Mutating a nanobody against a YgjP-like metallopeptidase domain

The target is a YgjP-like metallopeptidase domain-containing protein from Katanobacteria, or possibly one domain of it: MLSRNDKPNREYARRIIENAVEALAGVHGLSYNRIAVRNQKTRLGSCSSKKNLNFNWQIVKFPEEHMKYVIKHELAHLVHQNHSKHFWDYVMMLDPDFKIHRRWIKENYRKFIK

The starting binder is a 117-residue nanobody: QVQLVESGGGLVQPGGSLRLSCAASRSLSSFKRMGWYRQAPGKERESVASHFSSGNILYADSVKGRFTISRDNAKNTVYLQMNSLKPEDTAVYYCTTVLPGGVRSSWGQGTQVTVSS

Folding the sequences together gives this model.
């Protein structure tokens, strides 16, 4: 549920997330259709089959390396739609420490995502 | 612990070739992944090539057809053959590994590759 007090924070978060996506996608030669920054409590991010990227605005509250992992995870879906072995190999290529970030998020996200 | 030692960097003209080597202190069969990353001044670190224990090999689009990753299990060494080098390939190149049970990746100290006329 969004409150009126979240609008300025969401716009700031959108700029941070968009810049990070652009930098990481650019470095890795990945293209996407568009980015949406939302307050969706069920997922931190998603990637549609049409290459539309979605992120929970609150991921900016994470330490930078963990936020970047959420972004890299969704960028990997631009190449591999399903969570196959090939997808996780690609994630590991983008971020060789991804298991650390995934574990941290599982253990800590409740402290940051309301 | 794993020690990784990169070598083979240097100065080369555009269109030239270099072969980077990464010697590991353990058998290559003990790694889930060995790969090459590079970082140019002021840029994010970029994955270049990965060789997985499954035999799967991945390349960055910017190097496909020009770079080849390979390995020599007897020498515990992974190679990066870099052909048709461009000024854009100028960077410090790092070797990295992931152990099957490891949580943190291991990195070498890097080797400089400079492509200029």
């Amino acid at each position: 549920m969004l409150s009126r007090n979240d609008k300025p924070n969401r716009e700031y978060a959108r700029r941070i997330i968009e810049n990070a996506v652009e930098a990481l996608a650019g470095v890795h030669g990945l293209s996407y259709n568009r980015i949406a920054v939302r307050n969706q409590k069920t997922r931190l991010g998603s990637c549609s089959s049409k290459k539309n990227l979605n992120f929970n605005w609150q991921i900016v509250k994470f330490p930078e390396e963990h936020m970047k992992y959420v972004i890299k995870h969704e960028l990997a879906h631009l190449v591999h739609q399903n969570h196959s072995k090939h997808f996780w190999d690609y994630v590991m290529m983008l971020d060789p420490d991804f298991k650390i970030h995934r574990r941290w998020i599982k253990e800590n996200y409740r402290k940051f995502i309301k | 612990q794993v020690q990784l030692v990169e070598s083979g960097g240097g100065l080369v003209q555009p269109g030239g070739s270099l072969r980077l080597s990464c010697a590991a202190s353990r058998s290559l069969s003990s790694f889930k992944r060995m790969g090459w990353y590079r970082q140019a001044p002021g840029k994010e670190r970029e994955s270049v090539a990965s060789h997985f224990s499954s035999g799967n090999i991945l390349y960055a689009d910017s190097v496909k057809g020009r770079f080849t990753i390979s390995r020599d299990n007897a020498k515990n060494t992974v190679y990066l053959q870099m052909n048709s080098l461009k000024p854009e390939d100028t960077a410090v190149y790092y070797c990295t590994t992931v152990l099957p049970g490891g949580v943190r990746s291991s990195w070498g100290q890097g080797t400089q590759v400079t492509v200029s006329s």

Numbering runs sequentially along each chain, with no antibody scheme. All structures and binding outcomes here are computed, and none has been measured.

The site is mostly helical. On the target, M92, M93 and the loop residue P96 form a hydrophobic patch, flanked by K85, H86, D89 and Y90 earlier in the chain and D97, K99 and I100 later. Target A23, L24, V27, H28 and K68 offer a further surface.

The starting nanobody meets target D89 through M93 with CDR2, touches M92 with CDR1, and reaches P96, D97 and I100 with CDR3. Its framework contributes too: Y37 hydrogen-bonds to the backbone of target M93, and E44 forms a salt bridge with target K68. Each variant is built on, and compared with, the best binder so far, called the working design.

1. The F52M, L58I, V98R, S105E variant shows poorer predicted binding, so the starting design stays. Binder F52 and L58 originally lie along the helix carrying target D89, V98 rests against target M92 and P96, and S105 hydrogen-bonds to target D97. The variant cannot be placed reliably, so its contacts are unknown. An arginine on the hydrophobic patch and a glutamate beside an aspartate are both plausible liabilities.

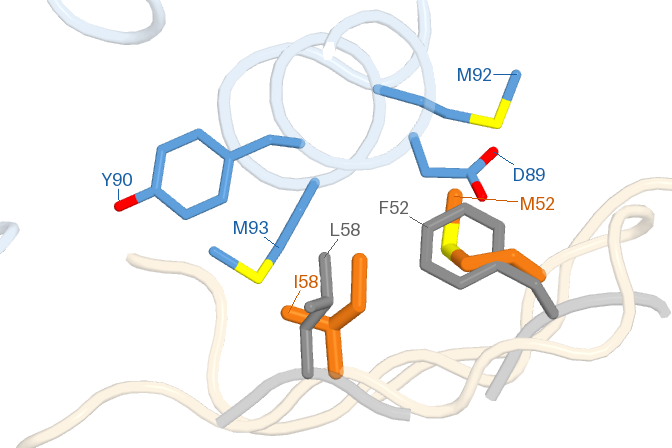
L58I and F52M, with old side chains in gray, new ones in orange, and target D89, Y90, M92 and M93 in blue. Here and below, any dashes link polar atoms that lie close in one sampled model; the text counts only contacts that most of the models share.

2. Once K32G, F52S, S54N and L58P are made, the binder is expected to grip the target far more loosely than the working design does. Binder K32 and F52 normally touch target M92, L58 covers target D89, Y90 and M93, and S54 only grazes the site. No dependable binding mode emerges. Glycine and serine remove much of the surface facing the methionine, and proline may distort the CDR2 backbone.

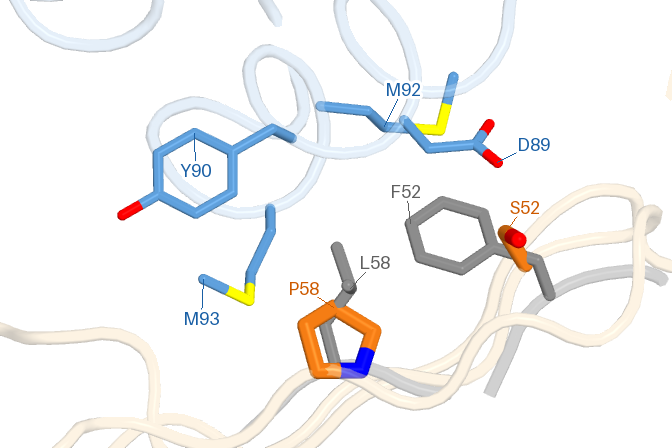
L58P and F52S, overlaid on the working design's pose, with target D89, Y90, M92 and M93.

3. The model says F52W, S54E, L58N and R104T greatly weaken the interface. Binder R104 starts out paired with target D97 and leaning on target I100, and threonine has neither its charge nor its reach. The set also puts a polar residue where binder L58 meets target M93, and an acid near target D89. Any of these could matter, but the new arrangement is too uncertain to tell.

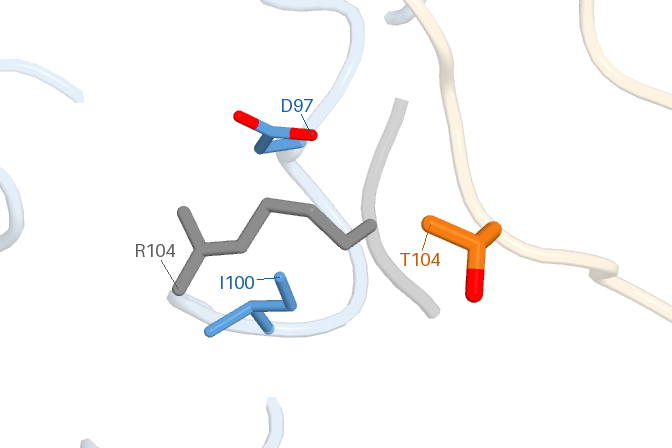
R104T, superimposed on the working design's pose, with target D97 and I100.

4. The F52P, P100A, R104V, S105L variant shows much poorer predicted binding. Binder P100 has no stable contact to lose, but R104 and S105 supply a salt bridge and hydrogen bonds to target D97, which valine and leucine side chains cannot provide. Binder F52 also gives up the ring that meets target D89 and M92. Both CDR2 and CDR3 probably suffer, although the model yields no trustworthy complex to inspect.

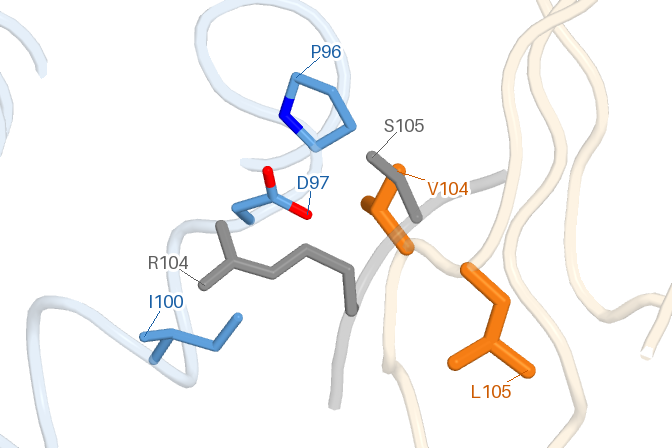
R104V and S105L, laid onto the working design's pose, with target P96, D97 and I100.

5. With K32W and L58I in place, the binder is predicted to hold the target more loosely than the working design does. A flexible lysine against target M92 becomes a bulky, rigid ring, while the leucine over target D89, Y90 and M93 becomes a differently branched isomer. The variant's position on the target is unresolved, and this comparison alone cannot separate the two effects.

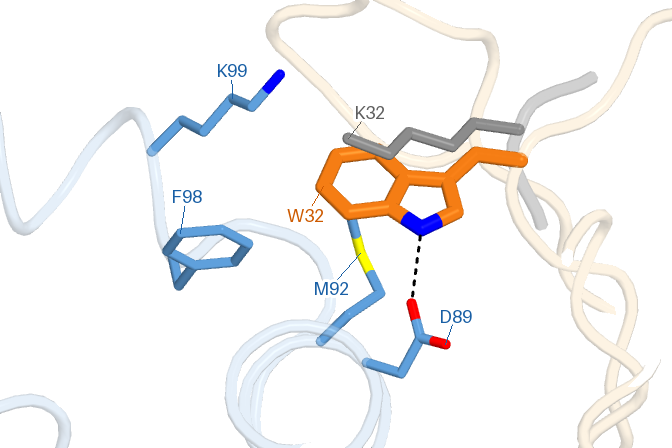
K32W with target D89, M92, F98 and K99.

6. According to the model, V98T and R104M weaken the interface substantially. Threonine keeps the shape of binder V98 but brings a hydroxyl to target M92 and P96. Methionine keeps a long chain that might reach target I100, but cannot reproduce the salt bridge from binder R104 to target D97. No reliable new contacts are available, though the result suggests that similar size is not enough at one or both positions.

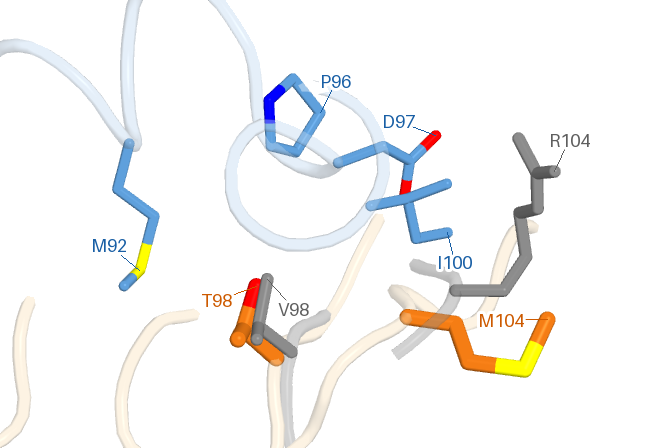
V98T and R104M with target M92, P96, D97 and I100.

7. The K32I, F52N variant shows far poorer computed binding. Both original side chains lie against target M92, and binder F52 also touches target D89. Both replacements are shorter and may leave that methionine poorly covered. This remains an inference, since the model does not settle on a placement.

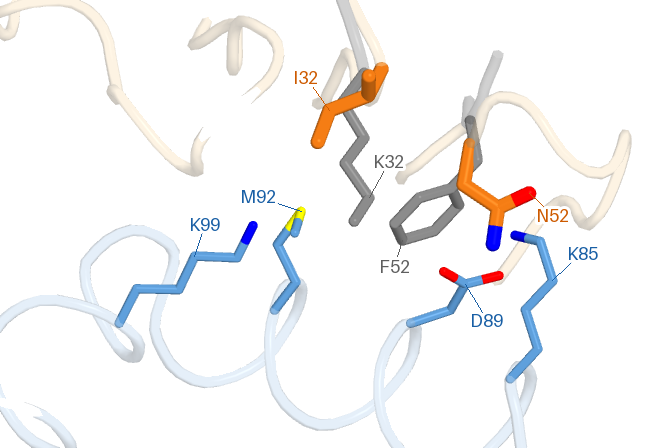
K32I and F52N, overlaid on the working design's pose, with target K85, D89, M92 and K99.

8. Once R33V, S50F, N56Q and S105H are made, the predicted grip is much looser than the working design's. Beforehand, binder R33 touches target M92, S50 skims target M93, and N56 and S105 hydrogen-bond to target D89 and D97 respectively. The geometry afterward is uncertain. Hydrogen bonds are sensitive to side-chain length, and phenylalanine may need more room than the serine leaves.

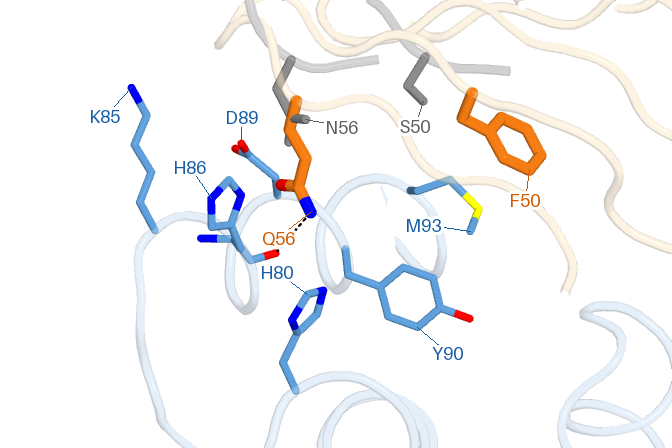
N56Q and S50F with target H80, K85, H86, D89, Y90 and M93.

9. The model says K32V, R33W, S54W and N56L sharply weaken the interface. Both CDR1 residues touching target M92 are replaced, and leucine cannot make the side-chain hydrogen bond that asparagine offers target D89. The tryptophans may also crowd the helix, including where binder S54 just brushes target K85 and D89. There is no convincing docked structure to confirm this.

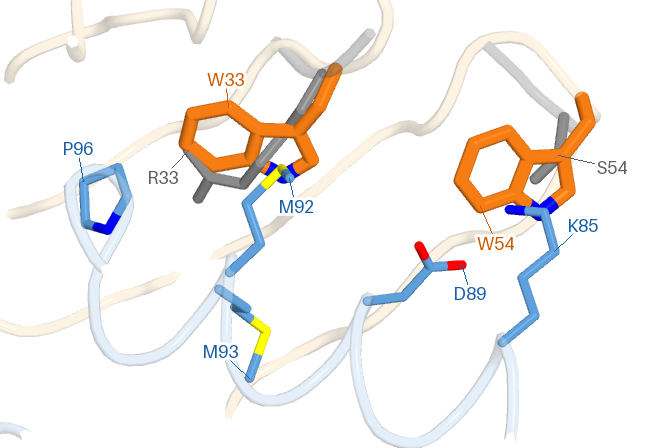
S54W and R33W, superimposed on the working design's pose, with target K85, D89, M92, M93 and P96.

10. The R33V, F52L, N56Q, L58H variant shows much poorer modelled binding, leaving the starting sequence as the working design. All four original residues contact the target helix between D89 and M93, and where their replacements sit is unclear. Reshaping so much of this face at once, including a more polar histidine beside target M93, plausibly spoils the fit.

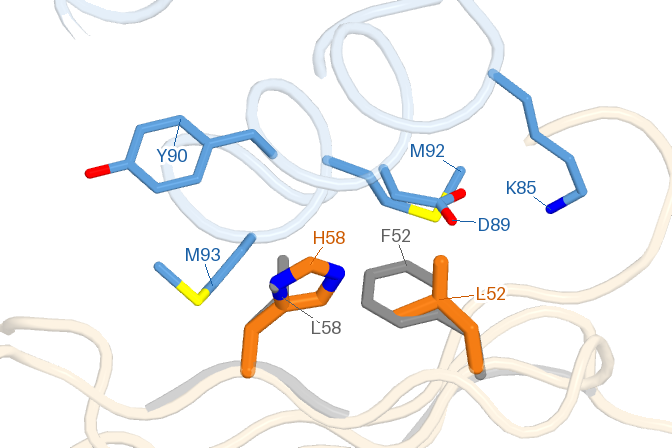
L58H and F52L, laid onto the working design's pose, with target K85, D89, Y90, M92 and M93.

11. Once L58I is made, the binder is expected to grip the target far more tightly, and this becomes the working design. Isoleucine retains contact with target D89 and M93, target Y90 drops out in this structure, and binder E44 gains contact with target L24. Branching nearer the backbone may suit the local strand, but these small contact changes do not explain so large a gain. Variants 1 and 5 also carry L58I, which points to their other mutations as the problem, specifically K32W in variant 5.

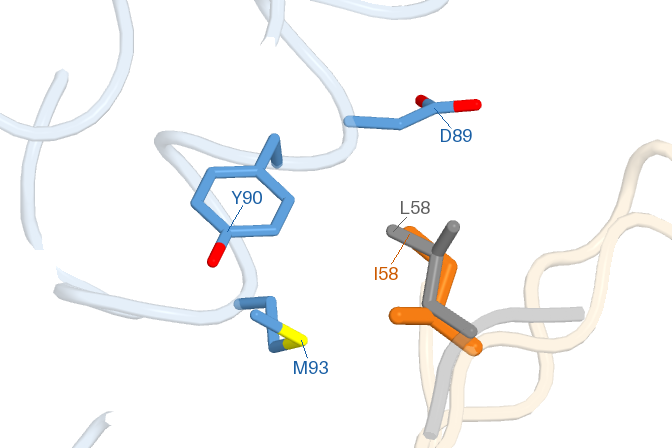
L58I with target D89, Y90 and M93.

12. The model says P100K and V103G strengthen the interface, and both carry forward. Binder position 100 has no consistent contact before or after, and position 103 only skims target D97 and I100 in either form. Elsewhere, binder S47 gains a hydrogen bond to the backbone of target M93. Removing proline and adding glycine may let CDR3 relax, but the local contacts offer no direct explanation.

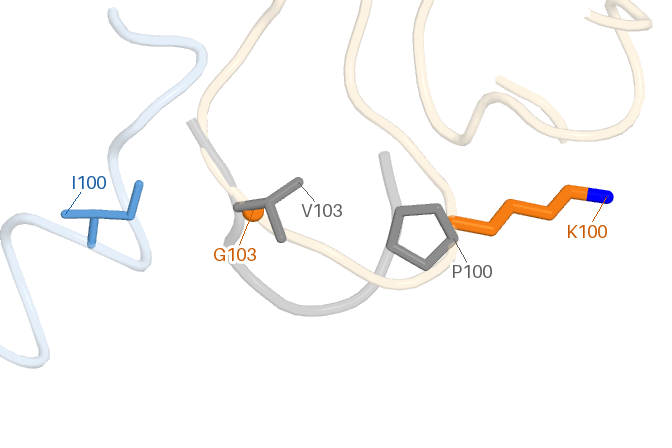
V103G and P100K with target I100.

13. The R33K, N56S, I58P, G103R variant shows poorer predicted binding and is dropped. Binder K33 still touches target M92, but S56 loses the hydrogen bond to target D89. Binder I58, which now covers target D89, Y90 and M93, becomes a proline reaching only M93. The new binder R103 touches target K99 and sits near the target's own R103, where repulsion is likely. Although binder W107 gains contact with target P96, binder V98 loses it, and the binder's S47 hydrogen bond and R104 salt bridge also disappear.

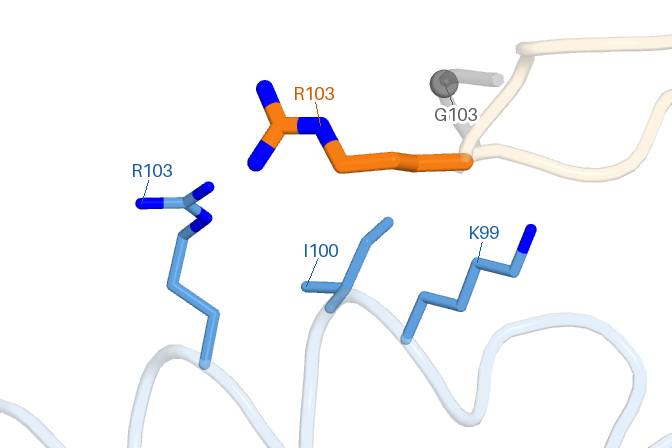
Binder G103R with target K99, I100 and R103.

14. With R33M and G101S made, the binder is predicted to grip more tightly than the working design does, so both are kept. Where binder R33 touches only target M92, M33 reaches target P96 as well, a sensible match between a flexible nonpolar chain and a hydrophobic patch. Binder S50 and T96 gain contacts with target M93 and P96 respectively, while S47 loses its hydrogen bond. Binder position 101 has no lasting contact either way, though an indirect contribution is possible.

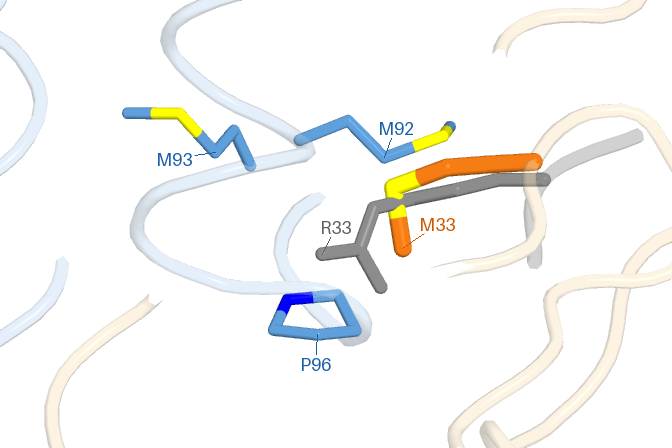
R33M with target M92, M93 and P96.

15. The model says K32E, F52K, N56Y and G102T strengthen the interface, and all four join the working design. Binder K32, by now paired with target D89, becomes a glutamate paired with target K99. Binder K52 takes over the salt bridge to target D89, despite the nearby positive charge of target K85, and both new residues still touch target M92. Binder Y56 trades a hydrogen bond for packing against target H86 and D89, while T102, like the glycine before it, has no regular partner. Binder S47 gains hydrogen bonds to target H28 and the M93 backbone, and binder R104 loses its salt bridge. The two charge changes may cooperate, but neither is tested alone.

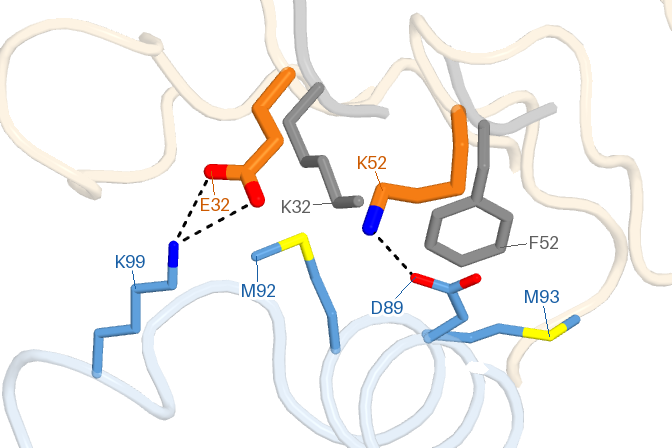
F52K and K32E with target D89, M92, M93 and K99.

16. The E32Y, S54N, Y56P, I58Y variant shows far poorer predicted binding and is not kept. It removes the acid paired with target K99 and the ring against target H86 and D89, and puts a larger residue where binder I58 fits over target D89, Y90 and M93. Binder S54 has no persistent contact to lose. Lost pairing, backbone strain and crowding are all possible, since the complex cannot be modelled with confidence.

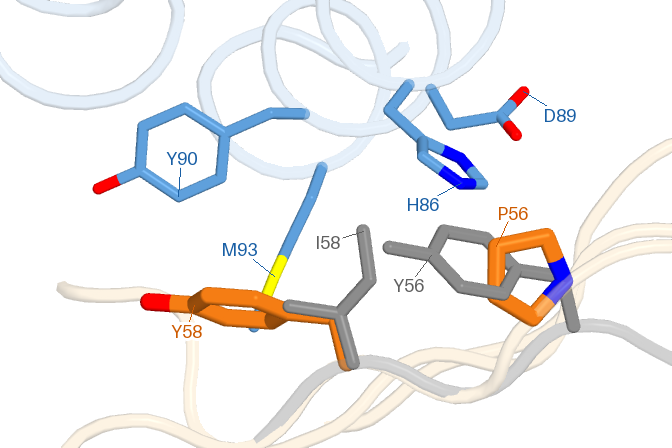
I58Y and Y56P, overlaid on the working design's pose, with target H86, D89, Y90 and M93.

The best design overall is variant 15, which carries K32E, R33M, F52K, N56Y, L58I, P100K, G101S, G102T and V103G. Its interface is confidently modelled, and its predicted binding is far better than the starting design's.

Final sequence: QVQLVESGGGLVQPGGSLRLSCAASRSLSSFEMMGWYRQAPGKERESVASHKSSGYIIYADSVKGRFTISRDNAKNTVYLQMNSLKPEDTAVYYCTTVLKSTGRSSWGQGTQVTVSS

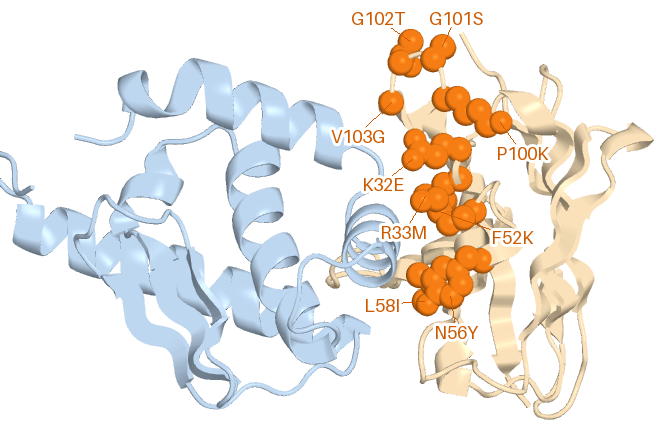
The whole final complex, with the target in pale blue, the binder in pale orange, and side chains that differ from the start as orange spheres.

The predictions favor a binder that covers target M92, M93 and P96 with moderately sized nonpolar side chains: methionine at 33, isoleucine at 58 and valine at 98. Of the retained mutations, only L58I is tested alone. Binder Y37 and W107 add aromatic contacts to this patch, while E44 and S47 extend the interface to target K68 and H28.

Around the patch, the favored binder has an acid at 32 for target K99, a lysine at 52 for target D89, an aromatic ring at 56 against target H86, and a small hydrogen-bonding residue at 105 for target D97. Binder R104 remains against target I100, although its salt bridge appears dispensable.

The clearest thing to avoid is tryptophan at binder position 32. The predictions also disfavor combinations that put proline in CDR2, polar or bulky residues at 58, polar or charged residues at 98, replacements at 104 or 105, or positive charge at 103, near target K99 and R103. Those warnings come from grouped mutations, so each is less certain on its own.